A target surface that pairs flexible, greasy side chains with exposed backbone poses a double problem: a binder has to fit around the hydrocarbon while offering hydrogen bonds to polar groups that would otherwise be content in water. The site considered here, on a bacterial 4Fe-4S ferredoxin-type domain-containing protein, was of this kind, and the binder was a nanobody. All structures and all effects on binding described here came from computational prediction, and none from an experiment.

Target sequence: MAKGRVTIDREQCKGCSNCISVCPTKILYLDKENMNSWGYYPAAITDMEKCIGCANCAMMCPDICITVERLDKEEGK

Starting nanobody: QVQLVESGGGLVQAGGSLRLSCAASGRTDSINSMGWFRQAPGKERDIVAAIMFAFDMTYYADSVKGRFTISRDNAKNTVYLQMNSLKPEDTAVYYCNALGMDDEHYRSYRSWGQGTQVTVSS

The two are predicted to dock like this:
Amino acid sequence: MAKGRVTIDREQCKGCSNCISVCPTKILYLDKENMNSWGYYPAAITDMEKCIGCANCAMMCPDICITVERLDKEEGK
Amino acid sequence: QVQLVESGGGLVQAGGSLRLSCAASGRTDSINSMGWFRQAPGKERDIVAAIMFAFDMTYYADSVKGRFTISRDNAKNTVYLQMNSLKPEDTAVYYCNALGMDDEHYRSYRSWGQGTQVTVSS
Repeated sequence: MAKGRVTIDREQCKGCSNCISVCPTKILYLDKENMNSWGYYPAAITDMEKCIGCANCAMMCPDICITVERLDKEEGK
Repeated sequence: QVQLVESGGGLVQAGGSLRLSCAASGRTDSINSMGWFRQAPGKERDIVAAIMFAFDMTYYADSVKGRFTISRDNAKNTVYLQMNSLKPEDTAVYYCNALGMDDEHYRSYRSWGQGTQVTVSS
């Protein structure tokens, strides 16, 4: 199971690919099949179960379109 | 929350150097990464450099590679941006940024500094 979940606001994403370059498990890519309404190919996720919840992708996003959630349920629960 | 205090901006001639500092306070144990964005007049804000604490990773925009160096204090609460070989196109407001993740929120959150002006004259 994934340790994190990445949510991407596709309509805010301008396809800069900064997030792709910093993902340690390499699960991010540009969705070349599904343009957003502004004409950009937004970032998307191919294999969420490999997400480790590091939030590197959120840090790199100049458009603040990425949120990362921790899915680890053992701590404090 | 995390508070960020920036310093080190100013006016410098092309080819010169500046060192920016960003000190974090507050809930600093939840910080995952810190870095610098900049916004020039008439342009969108964009990433300059970041240090991601997981895997000890750094990132540099292509336009600054080889000229800028991001580093952090071993205490993990202060980051620096050493800017060498400055060019007029580096003129911008530089914003410190921190991204945190903690057990209570389960969700990433961002904090910004107020910005510091860097002006590079020819």

Residues are numbered sequentially along each chain, without an antibody numbering scheme. In the starting model, the target's helical residues A58, M59 and M60 were surrounded by side chains from all three CDR loops and the framework. CDR3 also ran alongside a target strand, with binder S108 and Y106 making main-chain hydrogen bonds to target V68 and R70. Salt bridges joined binder E44 to target K14 and binder R107 to target E69. Each mutant was built from the best design so far and compared with it.

The first mutant, F55Y in CDR2, was predicted to be neutral. The phenylalanine had rested against target P24 and I52, whereas the tyrosine, the same ring with a hydroxyl added, found no lasting partner. Binder M52 also lost touch with target M60, while binder S108 settled against target V68. Since the ring's contacts could vanish at no clear cost, they probably contributed little. The starting design was retained.

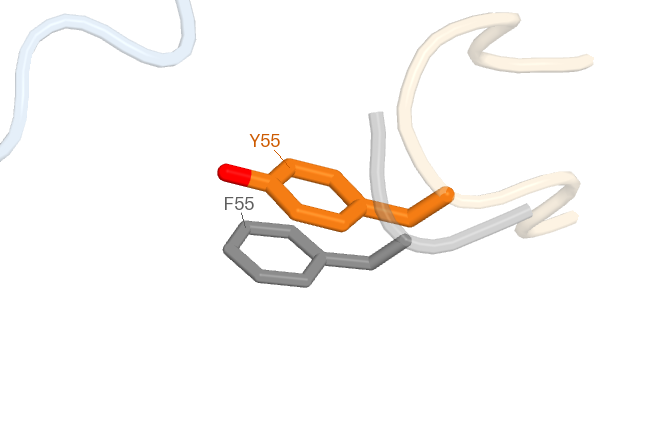
F55Y, with the old binder laid onto the new pose and no target residue near enough to draw; in the close-ups the old side chain is gray, the new one orange and target residues blue. Dashes in these pictures mark polar contacts in a single prediction; the text goes by what most predictions agree on, which may be fewer bonds.

With R110H, in CDR3, computed binding went up. The arginine had hydrogen-bonded to the backbone of target A58 and M59 and lain against I64. Histidine kept the bond to A58 and the contact with I64, and it now leaned on M59 instead of bonding to it. Elsewhere, framework R45 gained a hydrogen bond to the backbone of target P62, and binder M101 drew away from target V68. A compact ring that offers both a polar nitrogen and a flat face may suit this partly greasy spot better than a long, charged chain. This mutant became the best design so far.

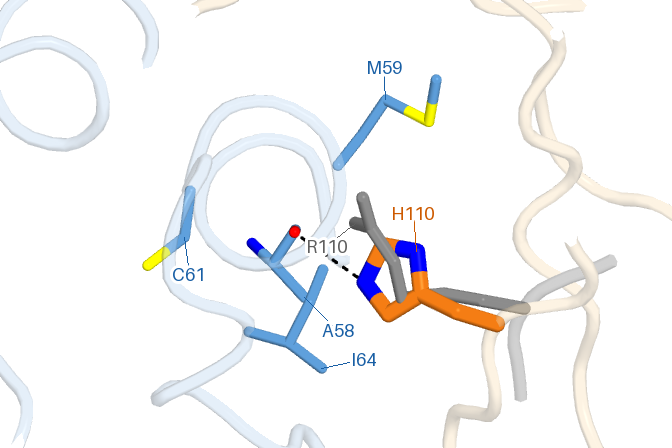
R110H, shown with target A58, M59, C61 and I64.

H110N, at the same position, was predicted to be deleterious. Asparagine can donate a hydrogen bond too, but it only grazed target A58 and I64, giving up the histidine's bond and its contact with M59. A new contact between framework F37 and target M60 did not compensate. The smaller amide seemed to lack the reach and surface of the ring, and histidine stayed.

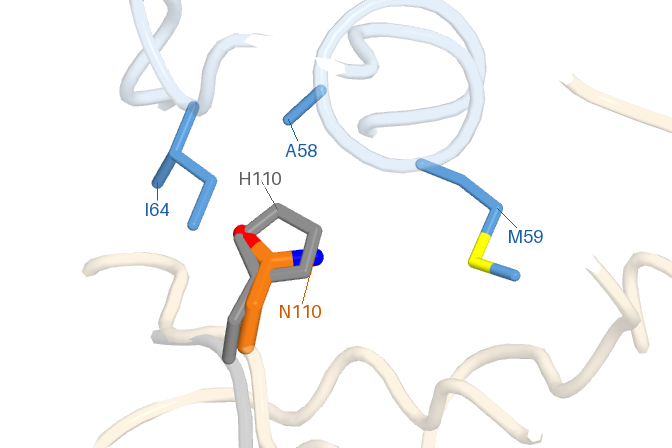
H110N beside target A58, M59 and I64.

The CDR3 substitution G100A raised computed binding. Neither glycine nor alanine made a persistent contact with the target, so the contacts do not explain the gain. Alanine restricts backbone motion more than glycine does and might have steadied the loop, but that remains a conjecture. A100 joined H110 in the best design so far.

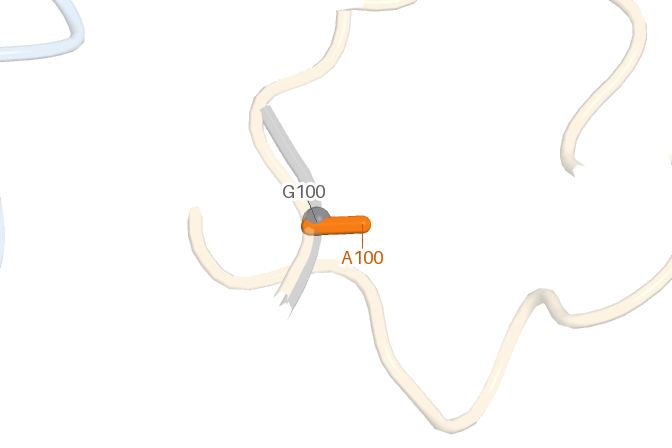
G100A, with no target residue close enough to be drawn.

For G35L, in CDR1, computed binding went down sharply. Glycine had only brushed target M59, and leucine made full contact with it. Around it, however, binder N32 lost its hydrogen bond to the backbone of target C54, and binder M52 shifted from target N56 and M60 to M59. The likely reading is that the added bulk took up space the methionine needed and disturbed the neighbouring fit. A new hydrophobic contact has to be weighed against whatever it displaces, and glycine was kept.

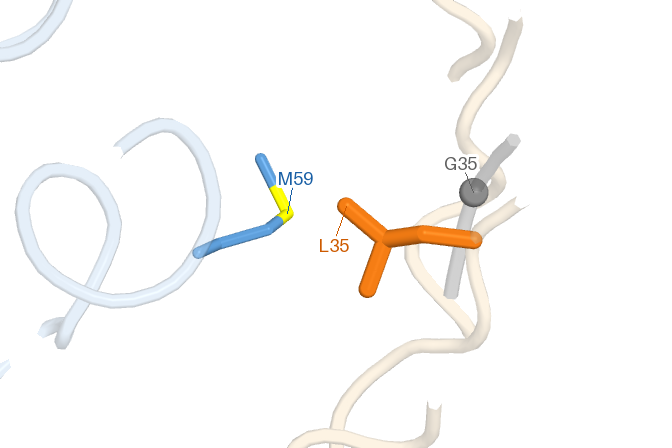
G35L and target M59.

F55I left computed binding essentially unchanged. In the best design so far, the phenylalanine lay against target P24, I52 and C54, while isoleucine made only glancing contact with target N56. The salt bridge from binder R107 to target E69, present at the start, reappeared in this model. Together with the tyrosine result, this suggested that binder position 55 was a tolerant spot at the rim of the interface. The substitution was not carried forward.

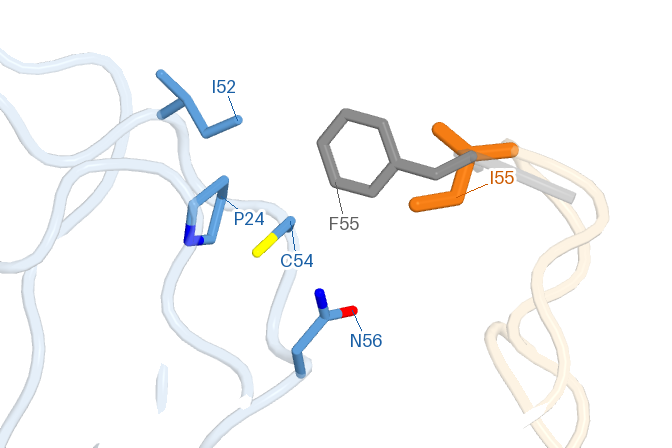
F55I, drawn with target P24, I52, C54 and N56.

G35N was predicted to be strongly deleterious. Like glycine, asparagine scarcely reached target M59, yet the hydrogen bond from binder N32 to target C54 disappeared, as did the contacts of binder M52 with target M60 and of binder N97 with target M59. A polar side chain had thus fared as poorly as a greasy one, which pointed to a shortage of room more than to polarity. The mutant was set aside.

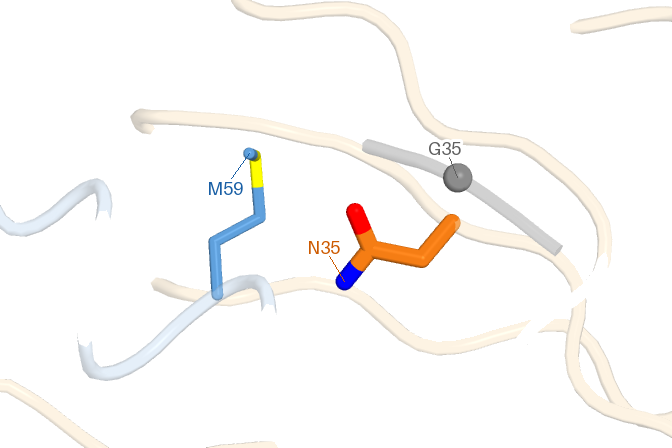
G35N next to target M59.

Computed binding went down with M52Y, in CDR2. The binder's methionine had fitted against target N56 and M60, but tyrosine kept only a faint touch on N56. Methionine is unbranched and can bend to follow an uneven surface, which a rigid aromatic ring probably could not do here. M52 remained.

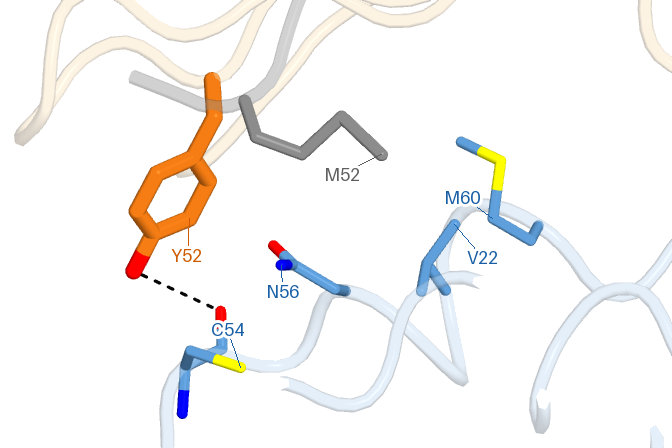
M52Y among target V22, C54, N56 and M60.

N97F, in CDR3, was also predicted to be deleterious. Both the old and the new side chain lay against target M59, but with phenylalanine present, binder H110 no longer did. An aromatic ring is often a good partner for methionine; here it may have crowded a residue that was already well surrounded. Asparagine was retained.

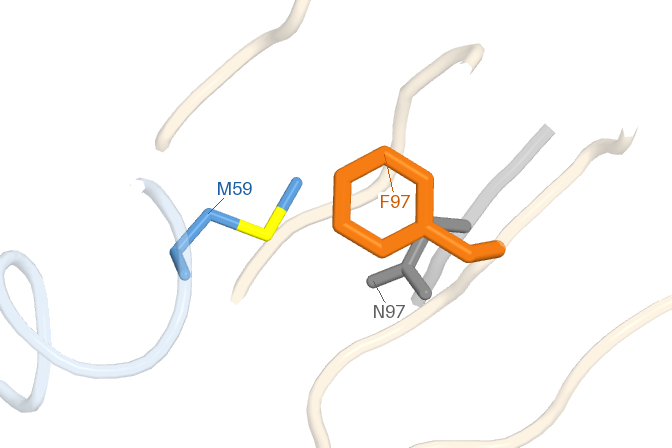
N97F with target M59.

The mutant carrying L99E showed lower computed binding. Glutamate occupied the leucine's place in CDR3 against target A58 and M59, while binder N32 lost its hydrogen bond to target C54 and binder M57 picked up a contact with target V22. The same neighbours can mean very different chemistry: a carboxylate pressed against nonpolar side chains sheds water without gaining a countercharge. That cost plausibly accounted for the drop, and leucine stayed.

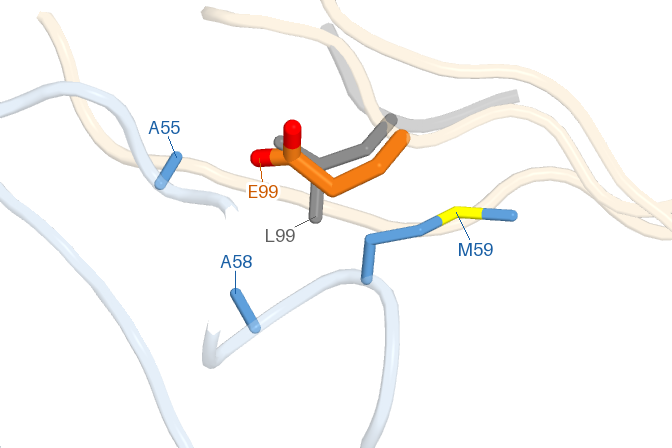
L99E, shown with target A55, A58 and M59.

H110I brought computed binding down. Isoleucine held on to target I64 but lost the contact with M59, and it had no polar group with which to bond to the backbone of A58. The binder's N32 and R45 also lost their hydrogen bonds, and its E44 no longer nestled against target K14, although binder F37 and L99 gained contacts with target M60 and A55, respectively. Of the residues tried at position 110, only histidine both bonded to A58 and rested on M59, which may be why it was favored. It was kept.

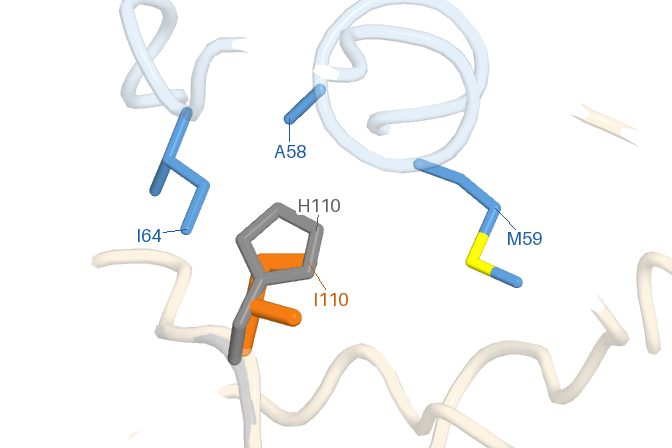
H110I alongside target A58, M59 and I64.

The substitution N97Q was predicted to be deleterious. Glutamine preserved the amide and the contact with target M59, adding only a methylene group. As with phenylalanine, binder H110 came off M59, this time settling closer against target A58. Binder R45 lost its bond to target P62, and binder R107 its close fit against target E69. Two chemically different enlargements had disturbed the same neighbour, suggesting that size was the constraint, so N97 was left in place.

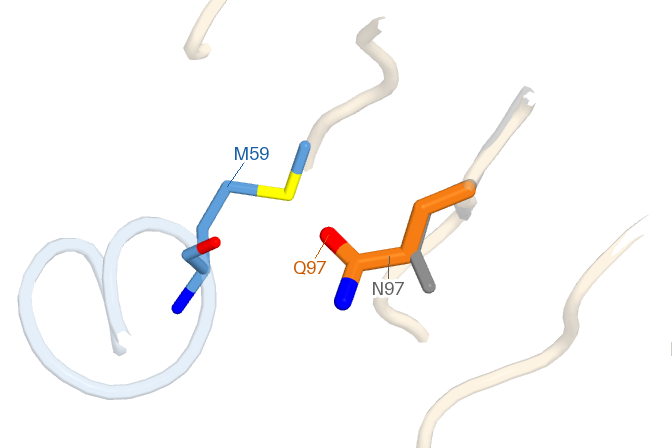
N97Q and target M59.

With G35W, computed binding fell steeply. Glycine had sat just within reach of target M59, but with tryptophan the prediction gave no trustworthy arrangement of the complex, so no new contacts could be read. The result agreed with the idea that this position had no space for a sizeable side chain, and glycine again stayed.

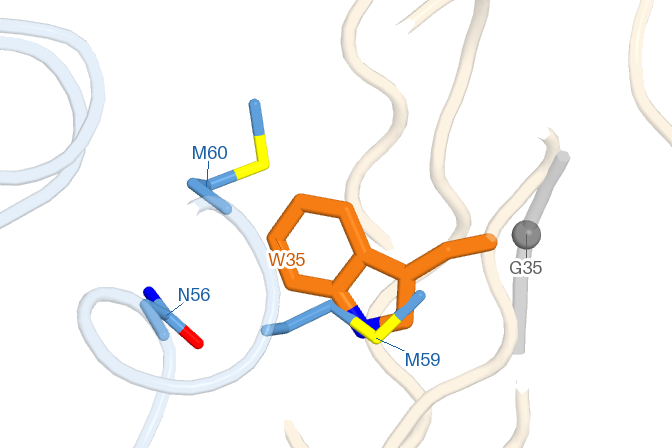
G35W, with the mutant laid onto the earlier design's pose and target N56, M59 and M60 drawn.

A double mutant combining N97F and S108I was predicted to be severely deleterious. Binder N97 had touched target M59, and S108 had lain against target V68, hydrogen-bonding to its backbone through both main chain and side chain. The mutant could not be placed on the target with any confidence. N97F alone had cost less, so S108I probably added to the damage, perhaps by exchanging a bonding hydroxyl for branched bulk, though it was never tested alone. Neither substitution was adopted.

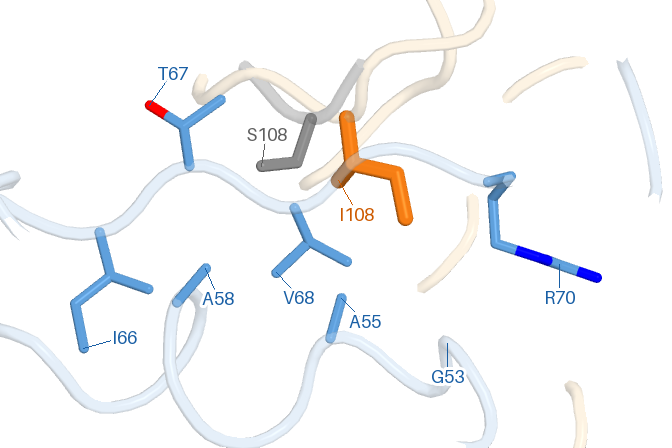
S108I, drawn with target G53, A55, A58, I66, T67, V68 and R70.

M101F, in CDR3, was predicted to be beneficial. The methionine had been touching only target R70, whereas phenylalanine kept that contact and extended to A55 and V68. Its broad ring apparently bridged these small nonpolar side chains and the arginine, in a place with enough room to accept it. This mutant, carrying H110, A100 and F101, became the best design so far.

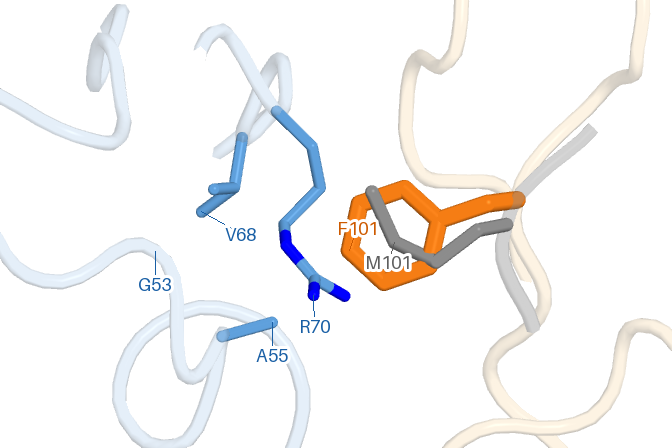
M101F with target G53, A55, V68 and R70.

When F55Y and Y59R were introduced together in CDR2, computed binding went up. By this stage binder F55 had no stable contact with the target, and tyrosine made none either. At binder position 59, arginine lay against target V22 and M60 just as tyrosine had, presumably through the hydrocarbon part of its chain. The contacts therefore offered no explanation. The earlier neutral result for F55Y hinted at a role for Y59R, but it came from a different background, so the gain could be assigned only to the pair. Both substitutions were kept.

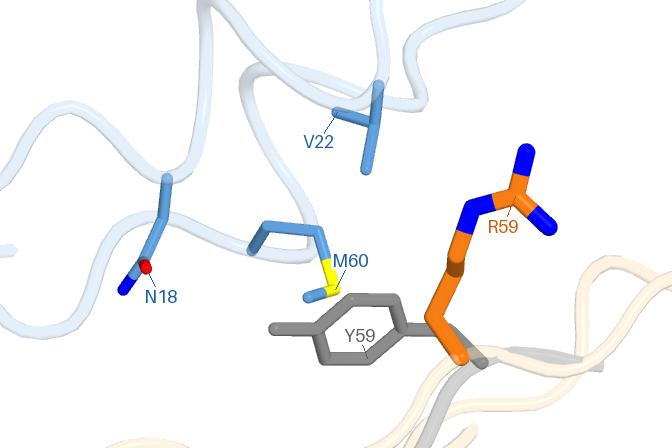
Y59R beside target N18, V22 and M60.

That mutant was the best design overall, differing from the start by F55Y, Y59R, G100A, M101F and R110H. Its predicted binding was far better than that of the starting nanobody, although the modelled interface was only moderately certain.

Final nanobody: QVQLVESGGGLVQAGGSLRLSCAASGRTDSINSMGWFRQAPGKERDIVAAIMFAYDMTRYADSVKGRFTISRDNAKNTVYLQMNSLKPEDTAVYYCNALAFDDEHYRSYHSWGQGTQVTVSS

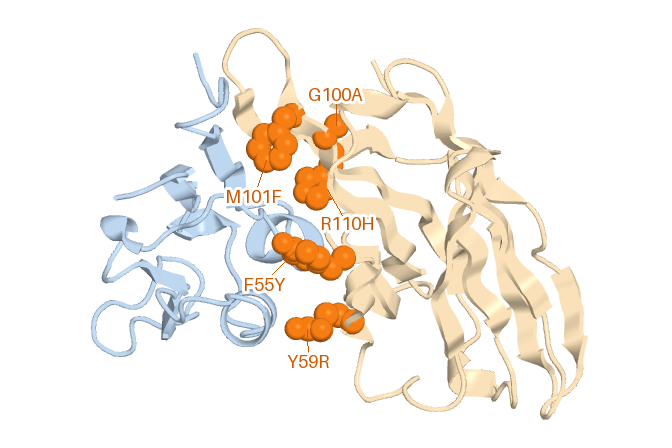
The whole final complex, with the target pale blue, the binder pale orange and the side chains that differ from the start as orange spheres.

Taken together, the predictions favored a binder that cradled target M59 and M60 without crowding them. That meant glycine at binder position 35, the short asparagine at 97, a flexible methionine at 52 and a nonpolar leucine at 99. At 110 they favored histidine, which bonded to the backbone of target A58 while lying against I64. Along the target strand, they favored an aromatic ring at binder position 101, spanning target A55, V68 and R70, and the better designs retained the small, hydrogen-bonding S108. Alanine at 100 and the Y55 and R59 pair were preferred for reasons the contacts did not reveal, and position 55 on its own appeared tolerant. The changes to avoid, by these predictions, were added bulk at binder positions 35 and 97, a rigid ring at 52, a negative charge at 99, and side chains at 110 that gave up the hydrogen bond to the target's backbone.